A tryptophan, offering its broad aromatic ring from a loop, is the most distinctive residue of this site on the thioredoxin domain of human glutaredoxin-3.

Target sequence: AAGAAEAAVAAVEEVGSAGQFEELLRLKAKSLLVVHFWAPWAPQCAQMNEVMAELAKELPQVSFVKLEAEGVPEVSEKYEISSVPTFLFFKNSQKIDRLDGAHAPELTKKVQRHAS

Starting design, a 94-residue helical minibinder: SVRRDIRRMRRELRRLKRYFRRIEASEEQEAVFERGAARLEELIREMEELLRRGGTSREVRHTKRKFKLALIQLLTFAQEVERERRAEGLPPRR

Co-folded model of the target and the binder:
Amino acid sequence: AAGAAEAAVAAVEEVGSAGQFEELLRLKAKSLLVVHFWAPWAPQCAQMNEVMAELAKELPQVSFVKLEAEGVPEVSEKYEISSVPTFLFFKNSQKIDRLDGAHAPELTKKVQRHAS
Amino acid sequence: SVRRDIRRMRRELRRLKRYFRRIEASEEQEAVFERGAARLEELIREMEELLRRGGTSREVRHTKRKFKLALIQLLTFAQEVERERRAEGLPPRR
């Protein structure tokens, strides 16, 4: 379990394709899925990834992934991602909430609300 | 045409740079903008390479989509910086 805990610190998985994204929506339909749209030139995204890593430890029933907005343009266009960081919240393969910007307290509050 | 697309991309980047230069941004905000602008320059150079070597239509479309997304995101960042400056009571730039 200790070795698995180290993997959890790095556990925010990256989504690299539209197909992978659609499969995740199906596989994680029964729980909350939080998707972080990010860009390497925006340092606020790195800060928010750390916030997500802490939330993932606290709420193991919630799935967190990240998606480089430029790298998966089909998904970014579908959900009109016009700024980074942006967070989308999914349940039952449907978007149920959205957070634009690097707002850690609001991210935490939204995750806790939707996880219950 | 690819040549026309490159000219449009260059024009859009120049306009974005001019717009941001008129904002009284912090050093940190300027550094973020410069990194985003550098990425847009890379994508324009990628288009130029595709023109030179005769890249496929799929390659051209893919690069254009990346540029559009990166441009929109950097423009949105710049607009947020400008809004922040207004909230501080500073006049908008002309």
């Amino acid at each position: 379990a200790a070795g698995a805990a180290e993997a959890a610190v790095a556990a925010v998985e990256e989504v690299g394709s539209a197909g992978q994204f659609e499969e995740l929506l199906r596989l994680k339909a029964k729980s909350l899925l939080v998707v972080h749209f990010w860009a390497p030139w925006a340092p606020q995204c790195a800060q928010m990834n750390e916030v997500m890593a802490e939330l993932a430890k606290e709420l193991p029933q919630v799935s967190f992934v990240k998606l480089e907005a430029e790298g998966v343009p089909e998904v970014s266009e579908k959900y009109e991602i016009s700024s980074v960081p942006t967070f989308l919240f999914f349940k039952n393969s449907q978007k149920i909430d959205r957070l634009d910007g690097a707002h850690a307290p609001e991210l935490t509050k939204k995750v806790q609300r939707h996880a219950s | 045409s690819v040549r026309r697309d490159i000219r449009r991309m260059r024009r859009e980047l120049r306009r974005l740079k001019r717009y941001f230069r008129r904002i009284e941004a912090s050093e940190e905000q300027e550094a973020v903008f410069e990194r985003g602008a550098a990425r847009l320059e890379e994508l324009i150079r990628e288009m130029e390479e595709l023109l030179r070597r005769g890249g496929t239509s799929r390659e051209v479309r893919h690069t254009k989509r990346k540029f559009k997304l990166a441009l929109i995101q950097l423009l949105t960042f710049a607009q947020e910086v400008e809004r922040e400056r207004r909230a501080e009571g500073l006049p908008p730039r002309r």

All structures and outcomes here come from computation, not measurement. Each step mutates the parent sequence, meaning the best design so far, and is compared with it.

Step 1 makes R39K+K66N+T76N, swapping one positive side chain for another on helix 2 and placing two asparagines on helix 3. The starting design has no reliable placement on the target, so the old residues have no assignable contacts. The result is a binder predicted to grip less firmly. It too lacks a reliable placement, leaving the loss unexplained, and it is dropped.

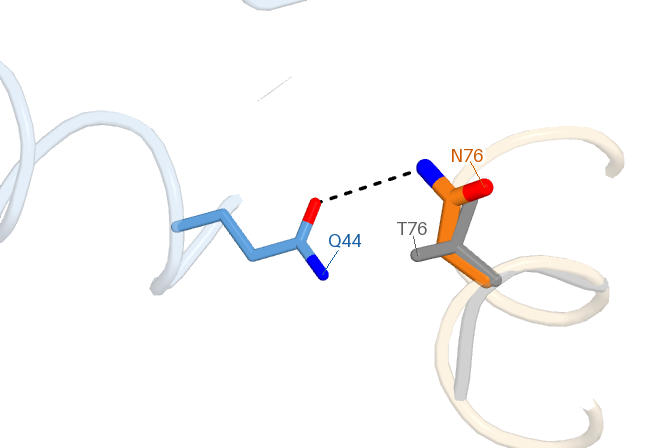
T76N near target Gln44, with the old binder laid onto the new pose, the old side chain gray, the new one orange and target residues blue. Each close-up shows one of several predicted models, with close polar atoms joined by dashes; only those that persist from model to model count as bonds in the text.

Step 2 applies R39N+H62M+Q73L to the same unplaced design, removing a charge from helix 2 and making helix 3 more hydrophobic. Contact with the target is expected to strengthen greatly, and this becomes the parent sequence. Binder Leu73 nestles among target Trp41, Glu70, Ser82, Ser83 and Val84, while binder Met62 meets target Pro73. Binder Asn39 touches target Trp41 and hydrogen-bonds to Glu70. Leucine is easier to bury than polar glutamine, a plausible reason for the gain, though the three mutations are not separated.

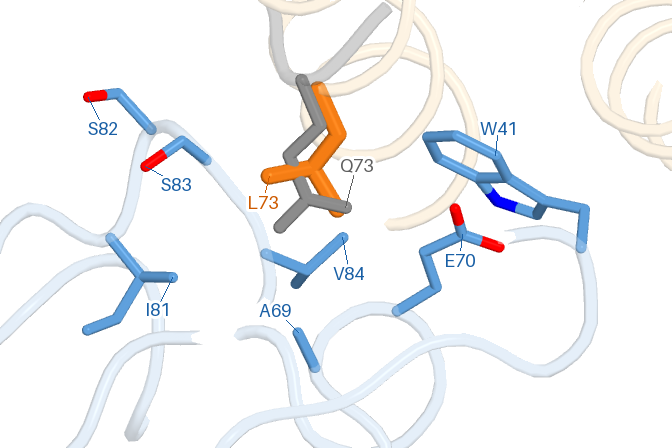
Q73L among target Trp41, Glu70 and Ile81 through Val84.

Step 3 tries M62N+L69Y+I72Y on helix 3, where the methionine touches target Pro73, the leucine target Ala69, Pro73 and Ser76, and the isoleucine target Ser82. The prediction flags a possible affinity loss, so the parent stays. Binder Tyr69 hydrogen-bonds to the target backbone at Ser76 and Ile81, but binder Asn62 has no stable partner, and binder Leu73 loses target Trp41 and Ser83. The bulky tyrosines may prop the helix away.

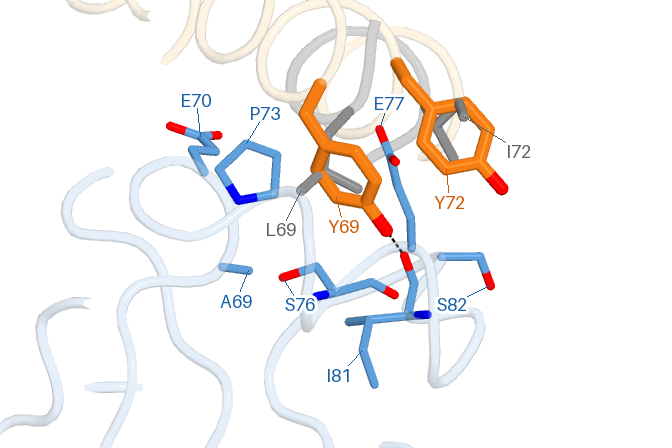
L69Y+I72Y beside target Pro73, Ser76, Ile81 and Ser82.

Step 4 makes R35P+M62K+L73S. The arginine rests on target Trp41, the methionine on target Pro73, and the leucine between target Trp41 and the Ser82 to Val84 loop. The resulting binder is modelled to grip far less firmly and is set aside. It shifts position, and binder Lys62 finds no lasting contact. Binder Ser73 hydrogen-bonds to the backbone of target Val84, probably poor compensation for leucine's nonpolar bulk, and proline may distort helix 2.

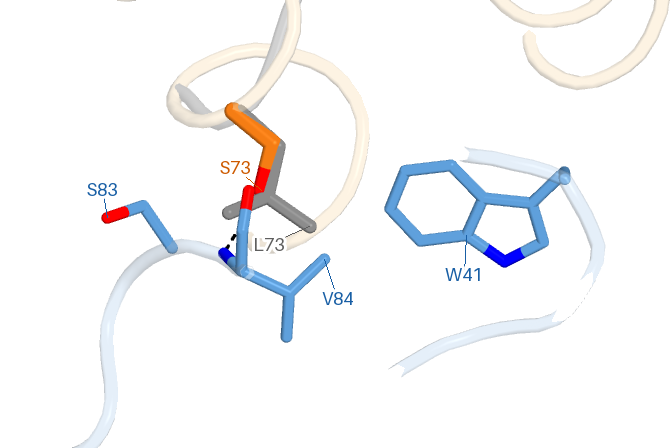
L73S with target Trp41, Ser83 and Val84, the old binder overlaid on the new pose.

Step 5 applies M62H+L69V to two residues that meet target Pro73, the leucine also reaching target Ala69 and Ser76. Binding is predicted to strengthen, and both mutations carry forward. Binder His62, the starting residue restored, keeps the proline contact and hydrogen-bonds to target Glu74. Binder Val69 retains the leucine's partners and adds target Glu70. Either the new bond or a closer fit around the smaller valine could be responsible.

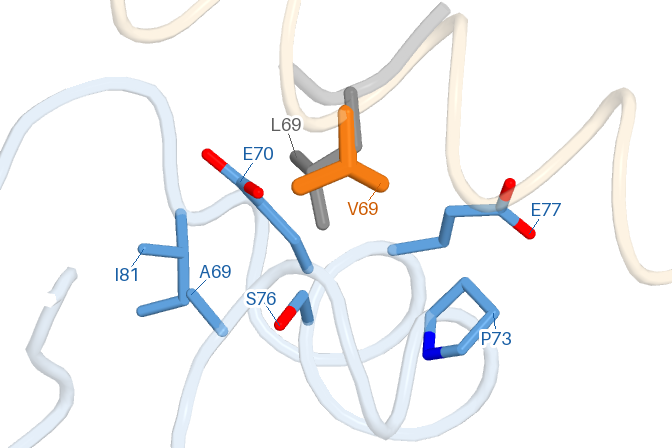
L69V facing target Ala69, Glu70, Pro73 and Ser76.

Step 6 tries V32L+G36Y+L73T. On helix 2, the valine touches target Trp41 and Pro43 and the glycine grazes that tryptophan, while the leucine on helix 3 spans target Trp41, Glu70 and Ile81 through Val84. The computed flag is for a large affinity loss, and the parent stays. No dependable binding position remains. Larger residues may crowd the tryptophan while threonine underfills the space beside it.

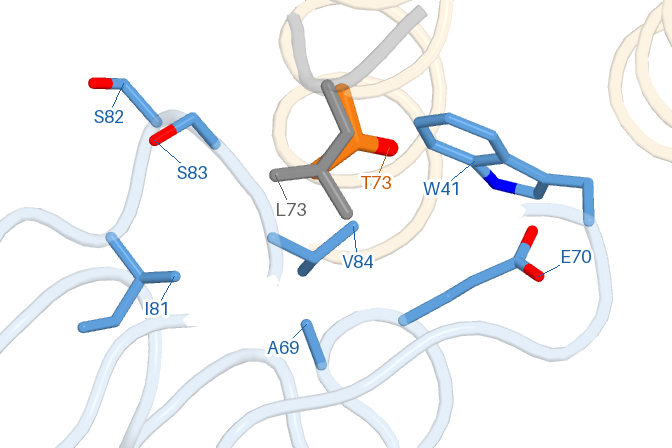
L73T among target Trp41, Glu70 and Ile81 through Val84.

Step 7 makes N39A+K66R+L73A, replacing an asparagine hydrogen-bonded to target Glu70, a lysine lying on target Pro73, and the same leucine. This yields a far weaker predicted grip and is not kept. Binder Arg66 bonds to the backbone of target Glu70, but binder Ala39 only brushes the surface, and binder Ala73 reaches target Trp41 alone. A methyl group is probably too short to bridge to the neighbouring loop.

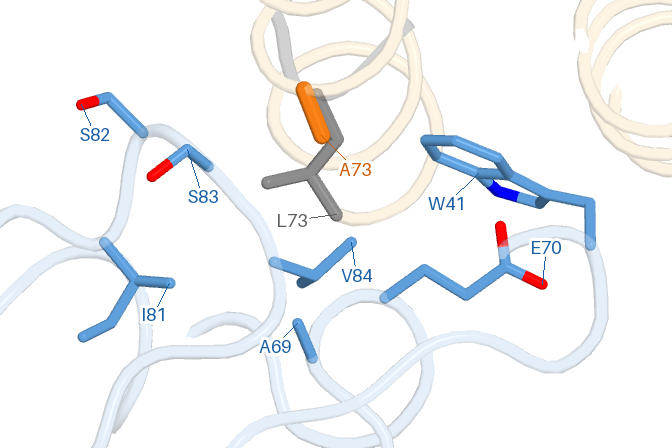
L73A with target Trp41, Glu70 and Ile81 through Val84.

Step 8 applies V69R+L73T to the valine against target Ala69, Glu70, Pro73 and Ser76 and the leucine beside target Trp41. Binding is expected to weaken sharply, so the parent stands. The binder has no trustworthy placement, perhaps because two nonpolar contacts a helical turn apart have become charged or polar.

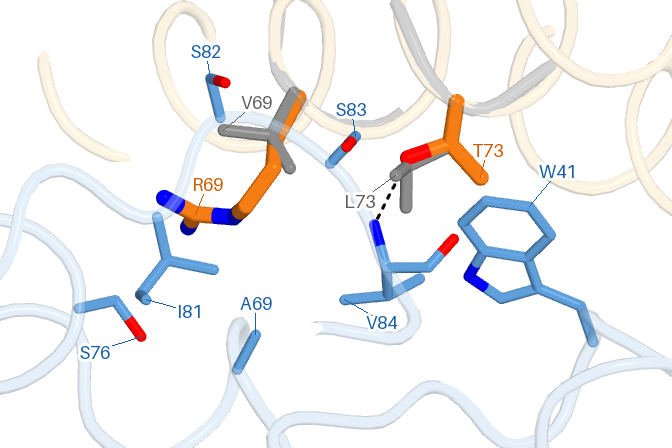
V69R+L73T near target Trp41, Ala69 and Ser76, the old binder overlaid on the new pose.

Step 9 tries R65Y+L73Y+F77T on helix 3. The arginine lies along target Pro73 and Glu74 and forms a salt bridge with Glu77, while the leucine and phenylalanine both touch target Trp41. The prediction flags a large affinity loss, and the variant is dropped. No settled complex shows why, but tyrosine may be too big for the leucine's place, and a positive charge and the phenylalanine ring are gone too.

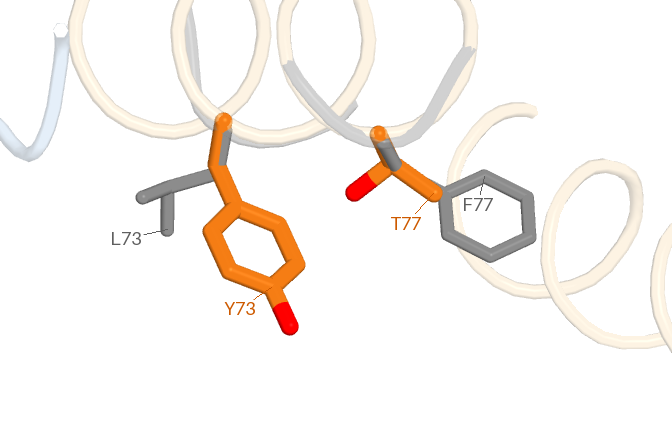
L73Y+F77T, the old binder overlaid on the new pose, with no target residue near enough to draw.

Step 10 makes S57R+A70V+L73A, also on helix 3. The serine has no stable partner, the alanine touches target Glu70, and the leucine adjoins target Trp41. The binder is computed to hold far less firmly and is discarded. It lacks a clear position, and shortening the leucine is again a suspect, though valine could also crowd the glutamate.

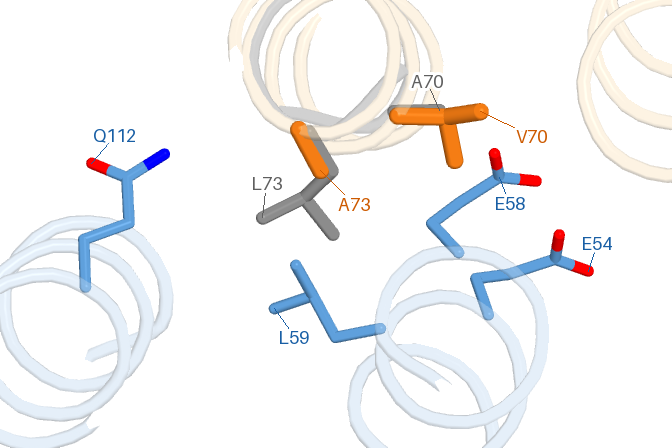
A70V+L73A with target Glu54, Glu58, Leu59 and Gln112, the old binder overlaid on the new pose.

Step 11 applies K66R+R85A to the lysine on target Pro73 and a helix 3 arginine with no lasting target contact. Predicted binding stays about the same, and the parent is retained. Binder Arg66 lies on the proline as the lysine did, suggesting that either long side chain serves. Binder His62 loses its hydrogen bond and binder Phe77 leaves target Trp41, with little apparent net cost.

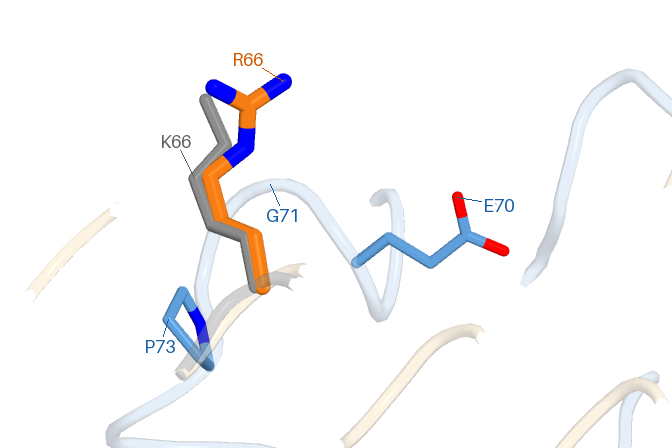
K66R beside target Glu70, Gly71 and Pro73.

Step 12 tries I72H+L73Y+L74N, where the isoleucine touches target Ser82 and both leucines touch target Trp41. A large affinity loss is flagged in the prediction, and nothing carries forward. No credible docked arrangement emerges, plausibly because a run of aliphatic side chains now carries polar groups that are costly to bury.

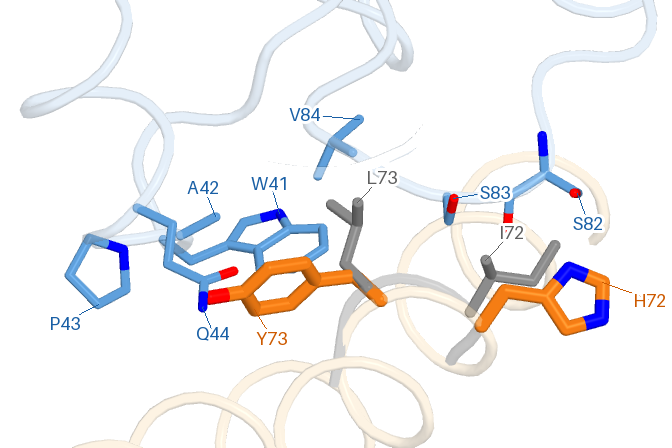
I72H+L73Y near target Trp41, Pro43 and Ser82 through Val84, the old binder overlaid on the new pose.

Step 13 makes N39R+S57R+K66R. The asparagine hydrogen-bonds to target Glu70, the serine has no regular partner, and the lysine rests on target Pro73. This yields a binder predicted to grip slightly more firmly, which becomes the parent sequence. Binder Arg39, another starting residue restored, and Arg66 both form salt bridges with target Glu70, which binder Leu43 now also touches. Binder Arg57 stays unengaged, and binder His62 loses its hydrogen bond. Charge pairing probably supplies the small gain, although K66R brought none in step 11.

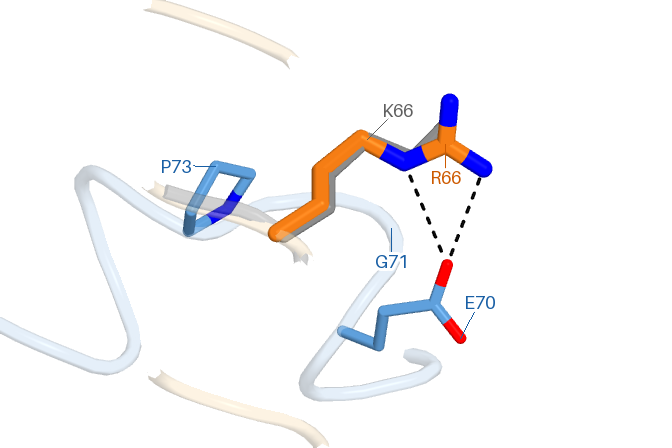
K66R with target Glu70, Gly71 and Pro73.

Step 14 applies V32W+G36K+R66N to the valine on target Trp41 and Pro43, the glycine skimming that tryptophan, and an arginine paired with target Glu70. Binding is modelled to weaken greatly, so the parent stays. The binder cannot be placed with confidence. As in step 6, added bulk on helix 2 may obstruct the tryptophan, and asparagine cannot form the salt bridge.

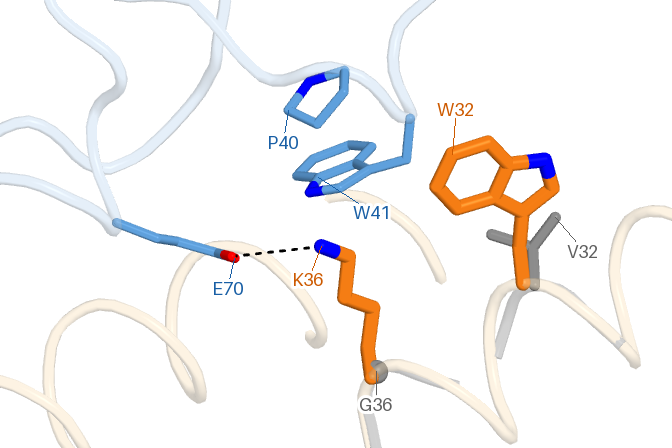
V32W+G36K near target Pro40, Trp41 and Glu70, the old binder overlaid on the new pose.

Step 15 tries H62R+T76Q. The histidine touches target Pro73, while the threonine meets target Ser82 and Ser83 and hydrogen-bonds to the former's backbone. The computed flag is for little change in affinity, and the parent is kept. Binder Arg62 pairs with target Glu74 and bonds to the backbone of target Gly71, but binder Gln76 keeps only target Ser83. The gains and losses may cancel.

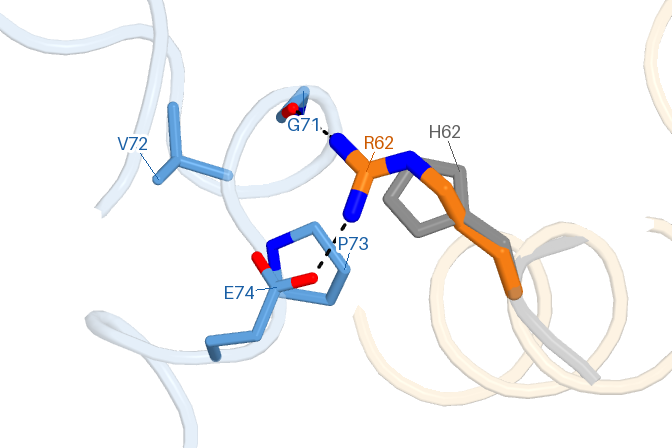
H62R beside target Gly71 through Glu74.

Step 16 makes L43Q+R65Y+R66M, replacing the helix 2 leucine on target Glu70 and the arginines paired with target Glu77 and Glu70. The predicted grip is far weaker, and the variant is set aside. There is no reliable complex to inspect, but removing two positive charges opposite an acidic patch is a reasonable explanation.

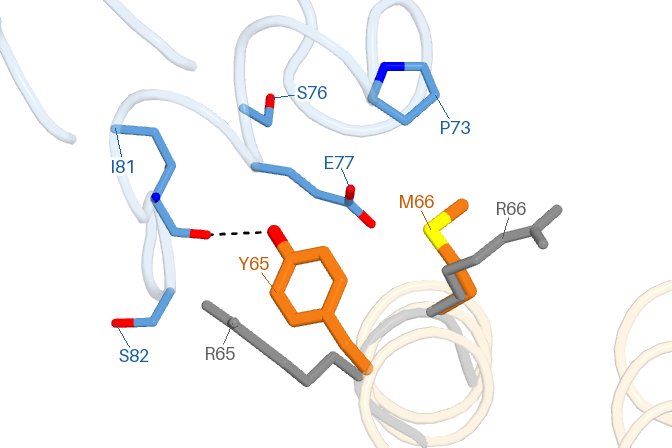
R65Y+R66M near target Pro73, Ser76 and Glu77, the old binder overlaid on the new pose.

Step 17 applies D5M+H62R+R65A. The helix 1 aspartate has no stable target contact, the histidine touches target Pro73, and the arginine spans target Pro73, Glu74 and Glu77. Binding is expected to remain much as it was, so the parent stays. Binder Ala65 keeps only the proline, while binder Arg62 again engages target Gly71 and Glu74. One salt bridge may be standing in for another.

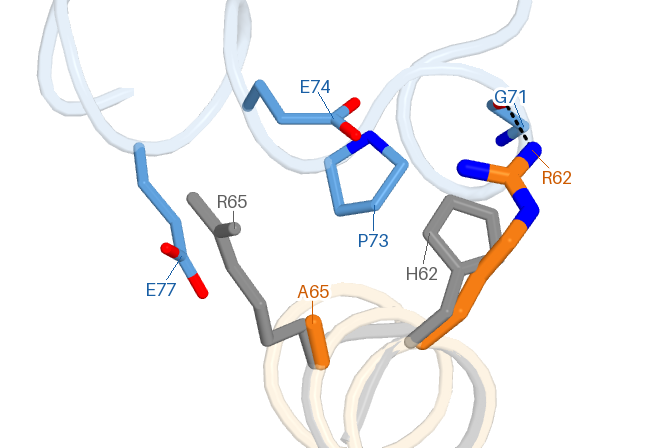
H62R+R65A with target Gly71, Pro73, Glu74 and Glu77.

The best design is the parent sequence from step 13. It differs from the start by S57R+K66R+L69V+Q73L and is predicted to bind far better, with a confidently modelled interface.

Final sequence: SVRRDIRRMRRELRRLKRYFRRIEASEEQEAVFERGAARLEELIREMEELLRRGGTRREVRHTKRRFKVALILLLTFAQEVERERRAEGLPPRR

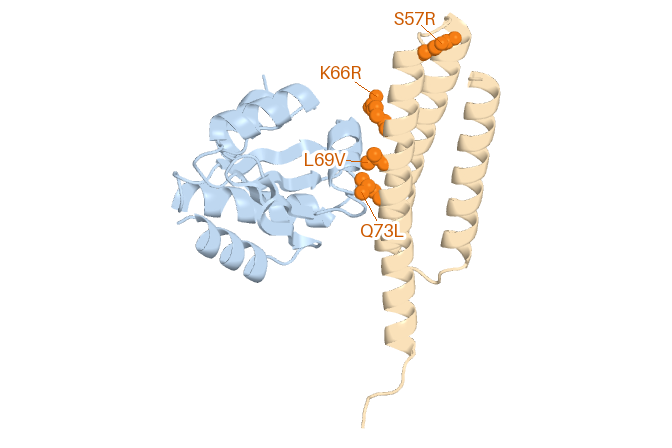
The final complex, with the target pale blue, the binder pale orange and side chains that differ from the start as orange spheres.

The predictions favor a nonpolar surface around target Trp41, centred on a leucine at binder position 73 that also reaches the target's Ser82 to Val84 loop. Every variant replacing it with alanine, serine, threonine or tyrosine fares far worse, though always alongside other mutations. Binder Val32, Arg35, Leu74 and Phe77 surround the tryptophan, while binder Ile72 and Thr76 meet the loop.

Along the target's helical stretch, they favor a compact valine at binder position 69 and positive side chains facing the glutamates: binder Arg39 and Arg66 for target Glu70, and either binder Arg65 for target Glu77 or an arginine at binder position 62 for target Glu74. With the caution that mutations come in groups, they argue against bulk at binder positions 32, 36 and 69, proline within helix 2, polar residues across positions 72 to 74, and removing the charges at 65 and 66 together.